# Minibinder mutations at the surface of a DUF2789 protein

The starting design is an 88-residue helical minibinder that rests mainly its fourth and fifth helices against the target, a DUF2789 domain-containing protein from Pseudomonadota.

Target sequence: MPIHSPEFIERCASFSDLFEQLGLPSSPVQIADFITEHHPLPDEVLLADAPFWSTAQAQFLREQKQLDEPPWAILIDQLSAALRD

Starting binder: MEELLRRVRELARQGLSEEVVVELIRFLARNVRSREELRRLIREYYRVARENGVEVDGTLFVAFFAATHDKREREIAKGVIYTLGALQ

Predicted starting complex, target first:
Amino acid sequence: MPIHSPEFIERCASFSDLFEQLGLPSSPVQIADFITEHHPLPDEVLLADAPFWSTAQAQFLREQKQLDEPPWAILIDQLSAALRD
Amino acid sequence: MEELLRRVRELARQGLSEEVVVELIRFLARNVRSREELRRLIREYYRVARENGVEVDGTLFVAFFAATHDKREREIAKGVIYTLGALQ
């Protein structure tokens, strides 16, 4: 059975978990506010290179992107897409 | 409006699941014409879901908000998140 790239239905972790891992306010409203505040991220800017991260946050994002393993890689890709749309 | 409320009540009685979130957001995206209508429909969803013992929070709606590529669906999901936040 093919493993689907981000399945809305079967995710093991949530955006709240990602935001907590980043040390950010993590309620649904706070996440929506974060995305709204930082939208749009230009397509040419890597998520981890965005100016609003701390050094530690950016390092976490780069490391998890390189590992490319669930759950973080999926959530990070979705956050990147949400910031650009 | 009464037809829209009827559908929202049906979805609320099904509980809160990823499938219901998708169906609710897409229904609202097709049918809602104003912020006031959206708030009214979501308050009704919340009321009926709570009456049926369902805990309603924004977690699945945020997941949908981040995952959808449709701008209209994204705006609706954002409105739902804010309306639910104000009720809690």
């Amino acid at each position: 059975m093919p493993i689907h790239s981000p399945e809305f239905i079967e995710r093991c972790a949530s955006f709240s978990d990602l935001f907590e891992q980043l040390g950010l306010p993590s309620s649904p409203v706070q996440i929506a506010d974060f995305i709204t505040e930082h939208h749009p991220l230009p397509d040419e800017v890597l998520l981890a290179d965005a100016p609003f991260w701390s050094t530690a946050q950016a390092q976490f994002l780069r490391e998890q992107k390189q590992l490319d393993e669930p759950p973080w890689a999926i959530l990070i890709d979705q956050l990147s897409a949400a910031l650009r749309d | 409006m009464e037809e829209l409320l009827r559908r929202v009540r049906e979805l609320a009685r099904q509980g809160l699941s990823e499938e219901v979130v998708v169906e609710l957001i897409r229904f609202l995206a097709r049918n809602v014409r104003s912020r006031e209508e959206l708030r009214r429909l979501i308050r009704e969803y919340y009321r009926v879901a709570r009456e049926n013992g369902v805990e309603v929070d924004g977690t699945l709606f945020v997941a949908f908000f981040a995952a959808t590529h449709d701008k209209r669906e994204r705006e609706i999901a954002k409105g739902v998140i804010y309306t639910l936040g104000a009720l809690q």

On binder helix 4, V62, F65 and A66 cover a nonpolar patch formed by target F15, P28, I31, A32 and I35. Binder A63 and F64 meet target F8, while E18 on helix 2 reaches target F8 and I9. Helix 5 sets I81 and Y82 against the target helix bearing V29 and D33, and its R74 pairs with target D85. All structures and binding effects here are computed, not measured.

## Round 1: Y82E

What happens when glutamate replaces this helix 5 tyrosine?

Prediction: Y82E scores above the start and is kept. The tyrosine lies against target V29 and hydrogen bonds to D33, whereas glutamate brings a like charge near D33. The benefit may arise elsewhere: binder K78 gains a salt bridge to D33, and binder R74 a hydrogen bond to the backbone of target A82.

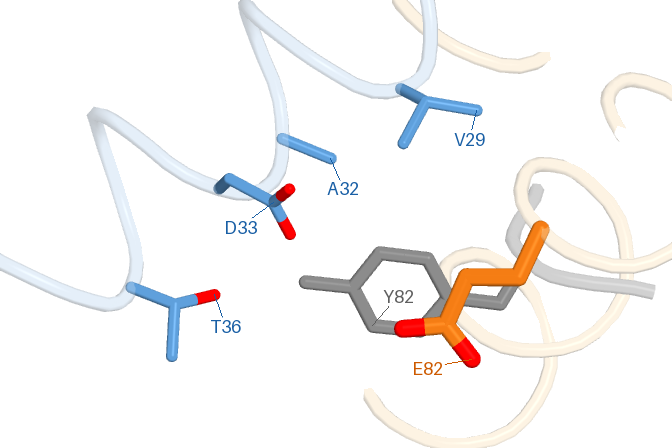
Y82E near target V29, A32, D33 and T36, with the old side chain gray, the new one orange and target residues blue. Each close-up shows one of several predicted models, with close polar atoms joined by dashes; the text goes by what most predictions agree on, which may be fewer bonds.

## Round 2: G58V

How does valine compare with glycine on helix 4?

Prediction: G58V improves predicted binding and carries forward. Glycine only grazes target P28, while valine packs against its ring. That nonpolar contact seems to outweigh losing the salt bridge between binder R74 and target D85.

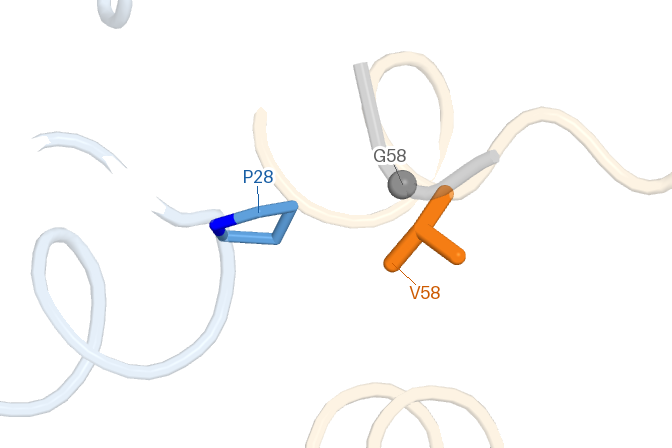
G58V beside target P28.

## Round 3: V58L

What about the longer leucine at the same position?

Prediction: V58L outperforms valine in silico, becoming the best design so far. Leucine also rests on target P28, but the binder shifts and its V62 renews contact with target F15. The extra reach may seat helix 4 better.

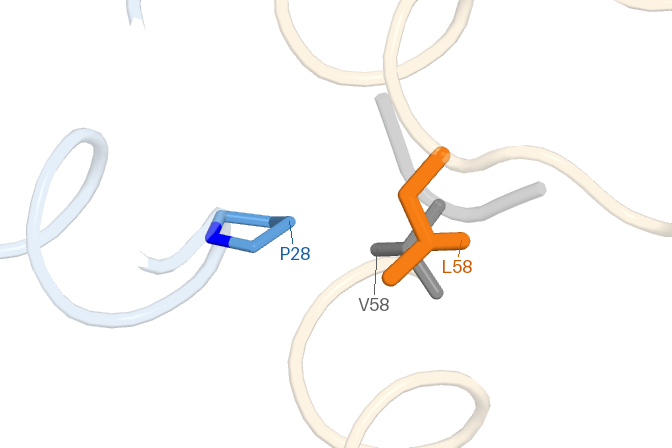
V58L beside target P28.

## Round 4: L60A

What follows from trimming this helix 4 leucine to alanine?

Prediction: L60A scores far below the best design so far and is dropped. Leucine has no lasting target contact; alanine brushes target F8 and C12. The binder moves, gaining contacts with those two residues while V62 leaves target F15 and I81 leaves target P28, apparently a poor trade.

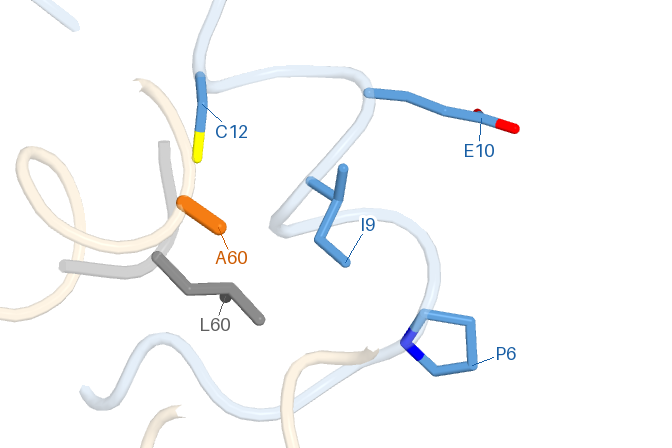
L60A with target P6, I9, E10 and C12.

## Round 5: L60I

How does isoleucine, equal in size to leucine, fare there?

Prediction: With L60I, predicted binding is greatly reduced, so leucine stays. Isoleucine reaches target I9, but binder V62 again loses target F15. Both replacements suggest that L60 supports the interface indirectly, perhaps by positioning its helix.

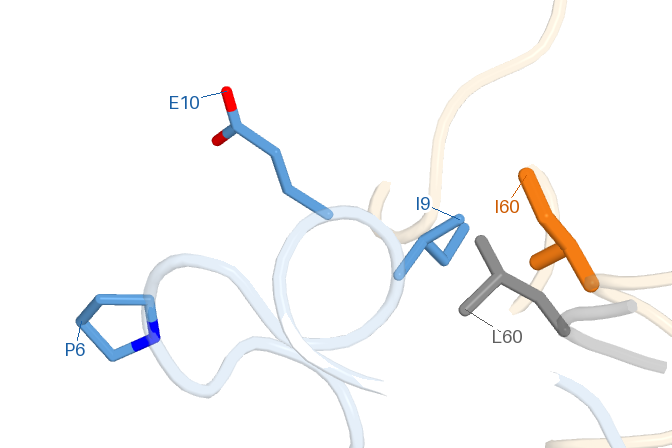
L60I with target P6, I9 and E10.

## Round 6: L58I

What does the same swap do at binder position 58?

Prediction: By the model, L58I is far less likely to bind, and it is discarded. Leucine sits on target P28, but the isoleucine variant cannot be placed reliably. Side-chain shape probably matters, though no contacts are available to show how.

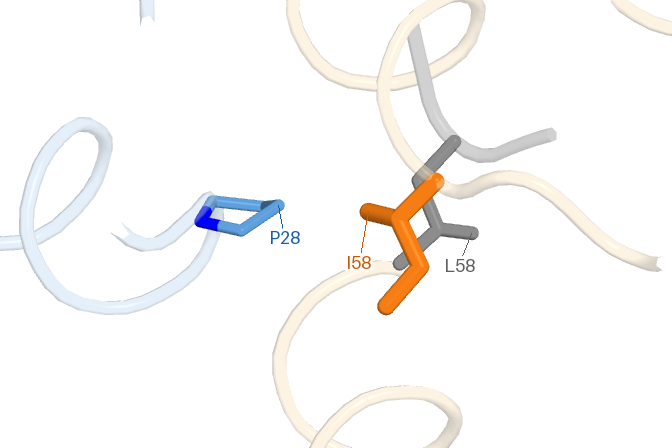
L58I beside target P28.

## Round 7: R74K

Does it matter which positive residue occupies this helix 5 site?

Prediction: R74K underperforms in silico, and arginine remains. Arginine hydrogen bonds to the backbone of target A82, which lysine hardly reaches. Length and hydrogen-bonding geometry appear to count beyond charge alone.

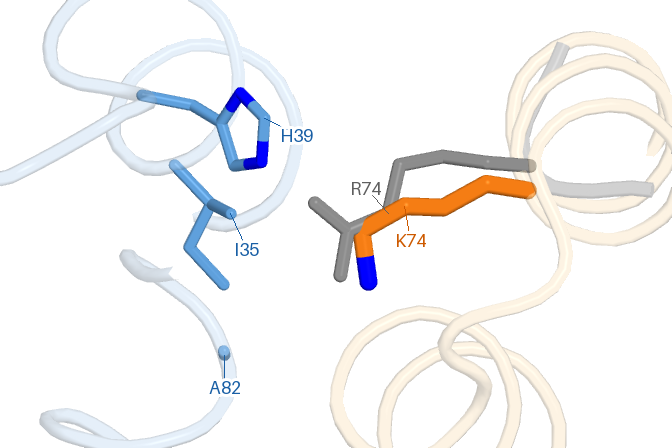
R74K near target I35, H39 and A82.

## Round 8: T59I

What if this helix 4 threonine becomes a nonpolar isoleucine?

Prediction: T59I sharply reduces predicted binding and is set aside. A glancing contact with target S14 becomes closer packing, but the binder shifts, separating V62 from target F15 and K78 from target T36. The added bulk may push it off more useful contacts.

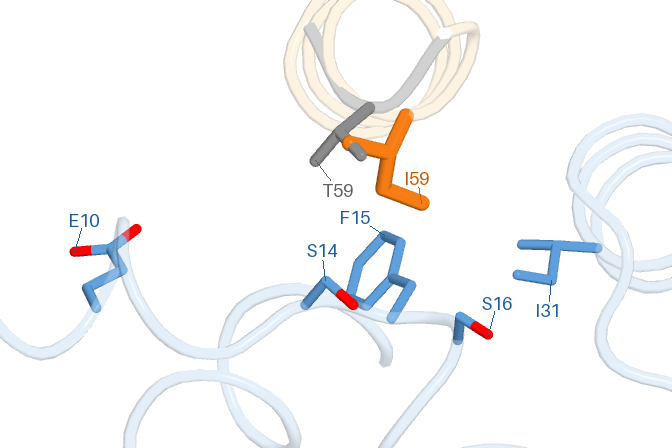
T59I among target E10, S14, F15, S16 and I31.

## Round 9: K78L

How does leucine serve in place of this helix 5 lysine?

Prediction: K78L scores far below the best design so far, which keeps its lysine. Lysine lies along target A32 and T36 and forms a salt bridge with D33; the variant has no dependable placement. Removing a positive charge may leave the repulsion between binder E82 and target D33 unrelieved.

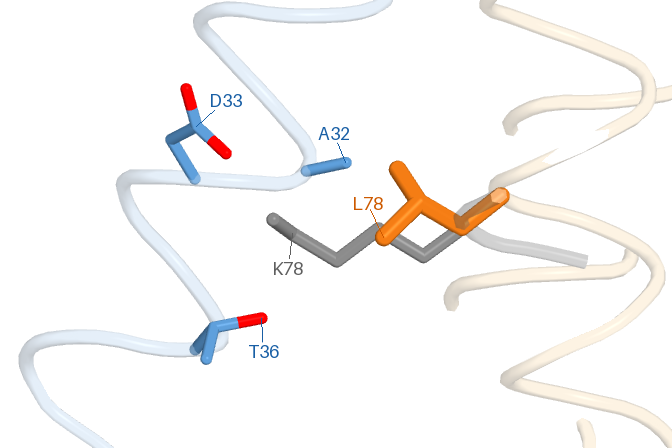
K78L near target A32, D33 and T36.

## Round 10: E18R

What comes of reversing this charge on helix 2?

Prediction: E18R underperforms by a wide margin in silico and is dropped. By this stage the glutamate has no persistent target contact. Arginine skims target S5, I9 and E10 as the binder repositions, but these light contacts do not explain so large a decline.

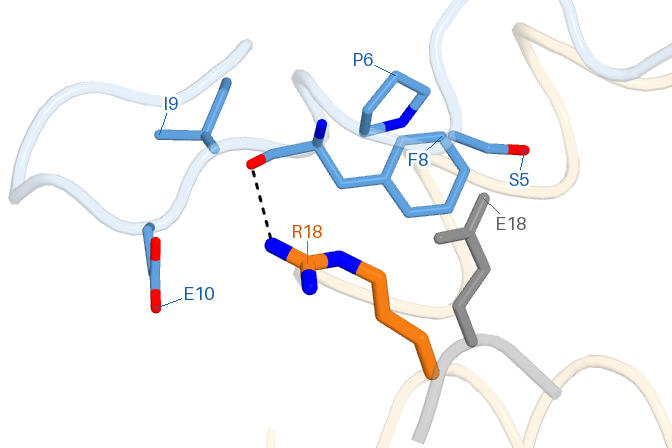
E18R with target S5, P6, F8, I9 and E10.

## Round 11: E18P

And what does proline do at that position?

Prediction: Predicted binding is reduced with E18P, so glutamate stays. Unlike glutamate, proline packs against target P6 and E10, and the shifted binder adds contacts with target H4 and P6. Meanwhile V62 loses target F15 and I81 loses target P28, which probably matter more.

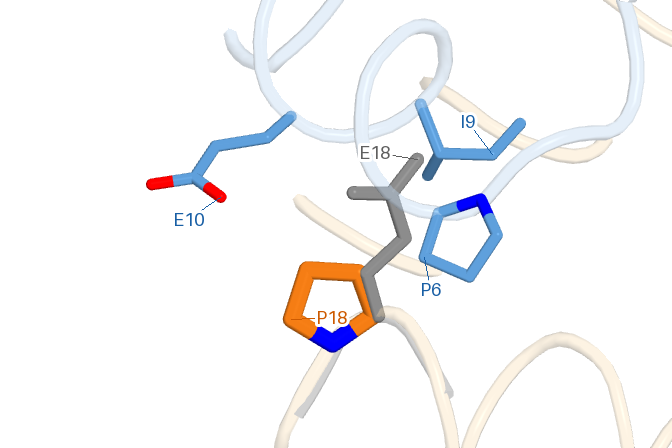
E18P near target P6, I9 and E10, with the old binder laid onto the new pose.

## Round 12: D57Q

What is the effect of exchanging a loop aspartate for neutral glutamine?

Prediction: D57Q scores below the best design so far and is not kept. Neither residue holds a steady contact with the target, so the interface offers no explanation.

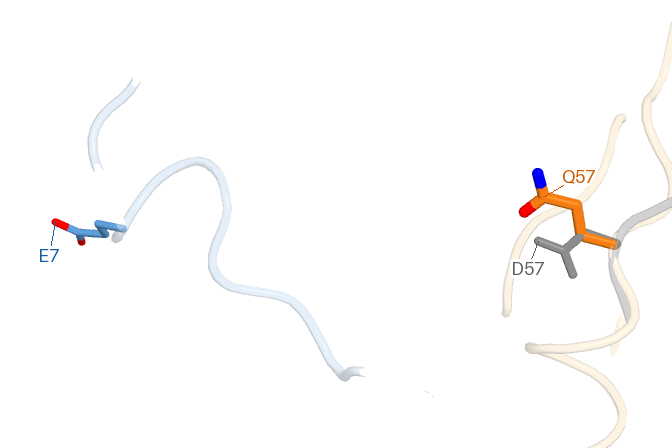
D57Q with target E7.

## Round 13: G85E

What happens when this helix 5 glycine becomes glutamate?

Prediction: G85E is more likely to bind, by the model, and carries forward. Where glycine has no stable contact, glutamate hydrogen bonds to target S27 and the backbone of V29. Both it and binder E82 also pack against V29. A carboxylate plausibly suits this spot because the start of a target helix exposes backbone NH groups.

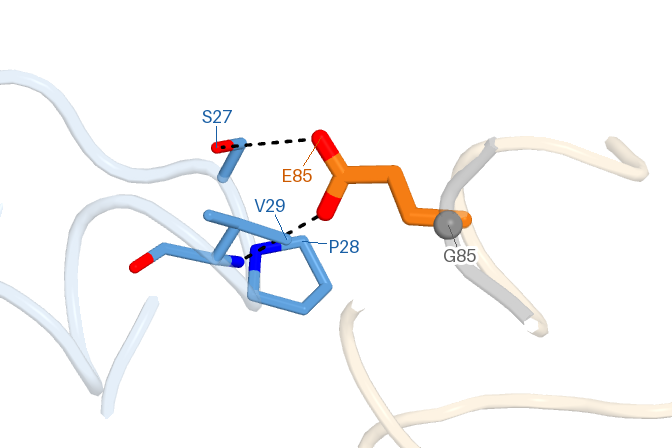
G85E beside target S27, P28 and V29.

## Round 14: L58E/V62M

How do glutamate and methionine fare together on helix 4?

Prediction: L58E/V62M greatly reduces predicted binding, and neither mutation is kept. The original pair covers target F15, P28 and I31, while the variant finds no convincing position. Charge against a nonpolar patch, crowding by methionine, or both could be responsible.

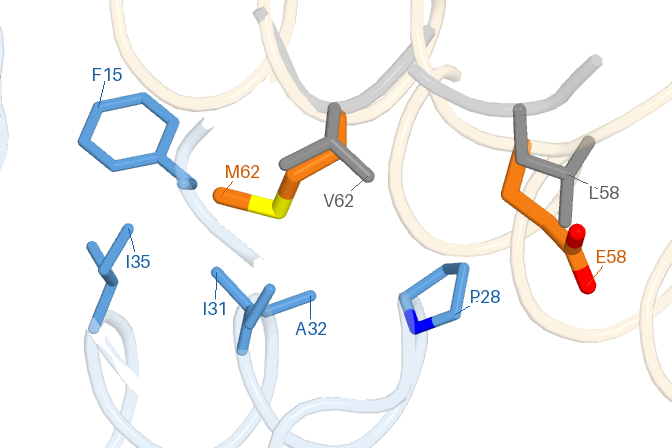
L58E/V62M laid onto the earlier design's pose, near target F15, P28, I31, A32 and I35.

## Round 15: A63N/H69K

What about asparagine on helix 4 with lysine in the following loop?

Prediction: A63N/H69K outperforms the best design so far in silico, and both mutations stay. Asparagine lightly touches target F15, where alanine has no regular contact. Histidine only grazes target A81, R84 and D85, whereas lysine hydrogen bonds to the backbones of A81 and R84. Those bonds may help, but neither mutation is tested alone.

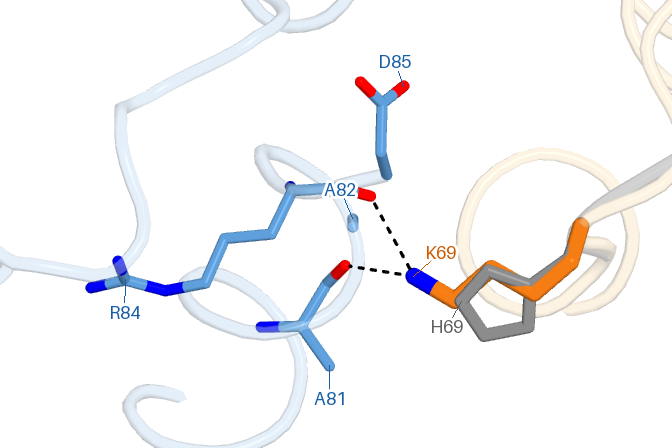
H69K near target A81, A82, R84 and D85.

## Round 16: R74N

How does a short, neutral amide compare with this helix 5 arginine?

Prediction: The model makes R74N less likely to bind, so arginine is retained. The hydrogen bond to target A82 disappears, and binder K78 loses contact with target T36. As with lysine, insufficient reach is a plausible cause.

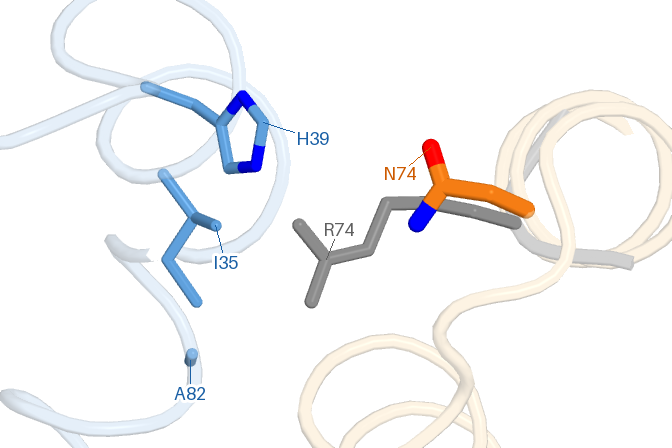
R74N near target I35, H39 and A82.

## The resulting design and the target's preferences

The best design overall comes from round 15. It carries G58L/A63N/H69K/Y82E/G85E, scores far above the start and has a confidently predicted interface.

Final binder: MEELLRRVRELARQGLSEEVVVELIRFLARNVRSREELRRLIREYYRVARENGVEVDLTLFVNFFAATKDKREREIAKGVIETLEALQ

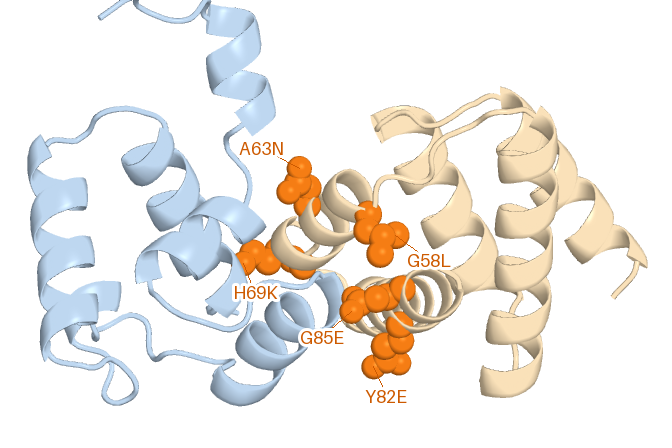
The final complex, with the target pale blue, the binder pale orange and side chains that differ from the start as orange spheres.

The predictions favor a nonpolar center: binder L58, V62, F65, A66 and I81 covering target F15, P28, V29, A32 and I35. Leucine is the best residue tried at position 58.

Around that center they favor long polar side chains. Binder K78 pairs with target D33, and E85 meets target S27 and the V29 backbone. Binder R74 and K69, the latter tested only alongside N63, bond to backbone near the target's C-terminus. Glutamate is preferred to tyrosine at binder position 82 despite the nearby like charge.

The predictions argue against shortening binder R74, making K78 nonpolar, or assuming that E18, D57, T59 and L60 are free to change because they scarcely meet the target. They also disfavor gaining contacts along the target's N-terminal stretch at the expense of packing on F15 and P28.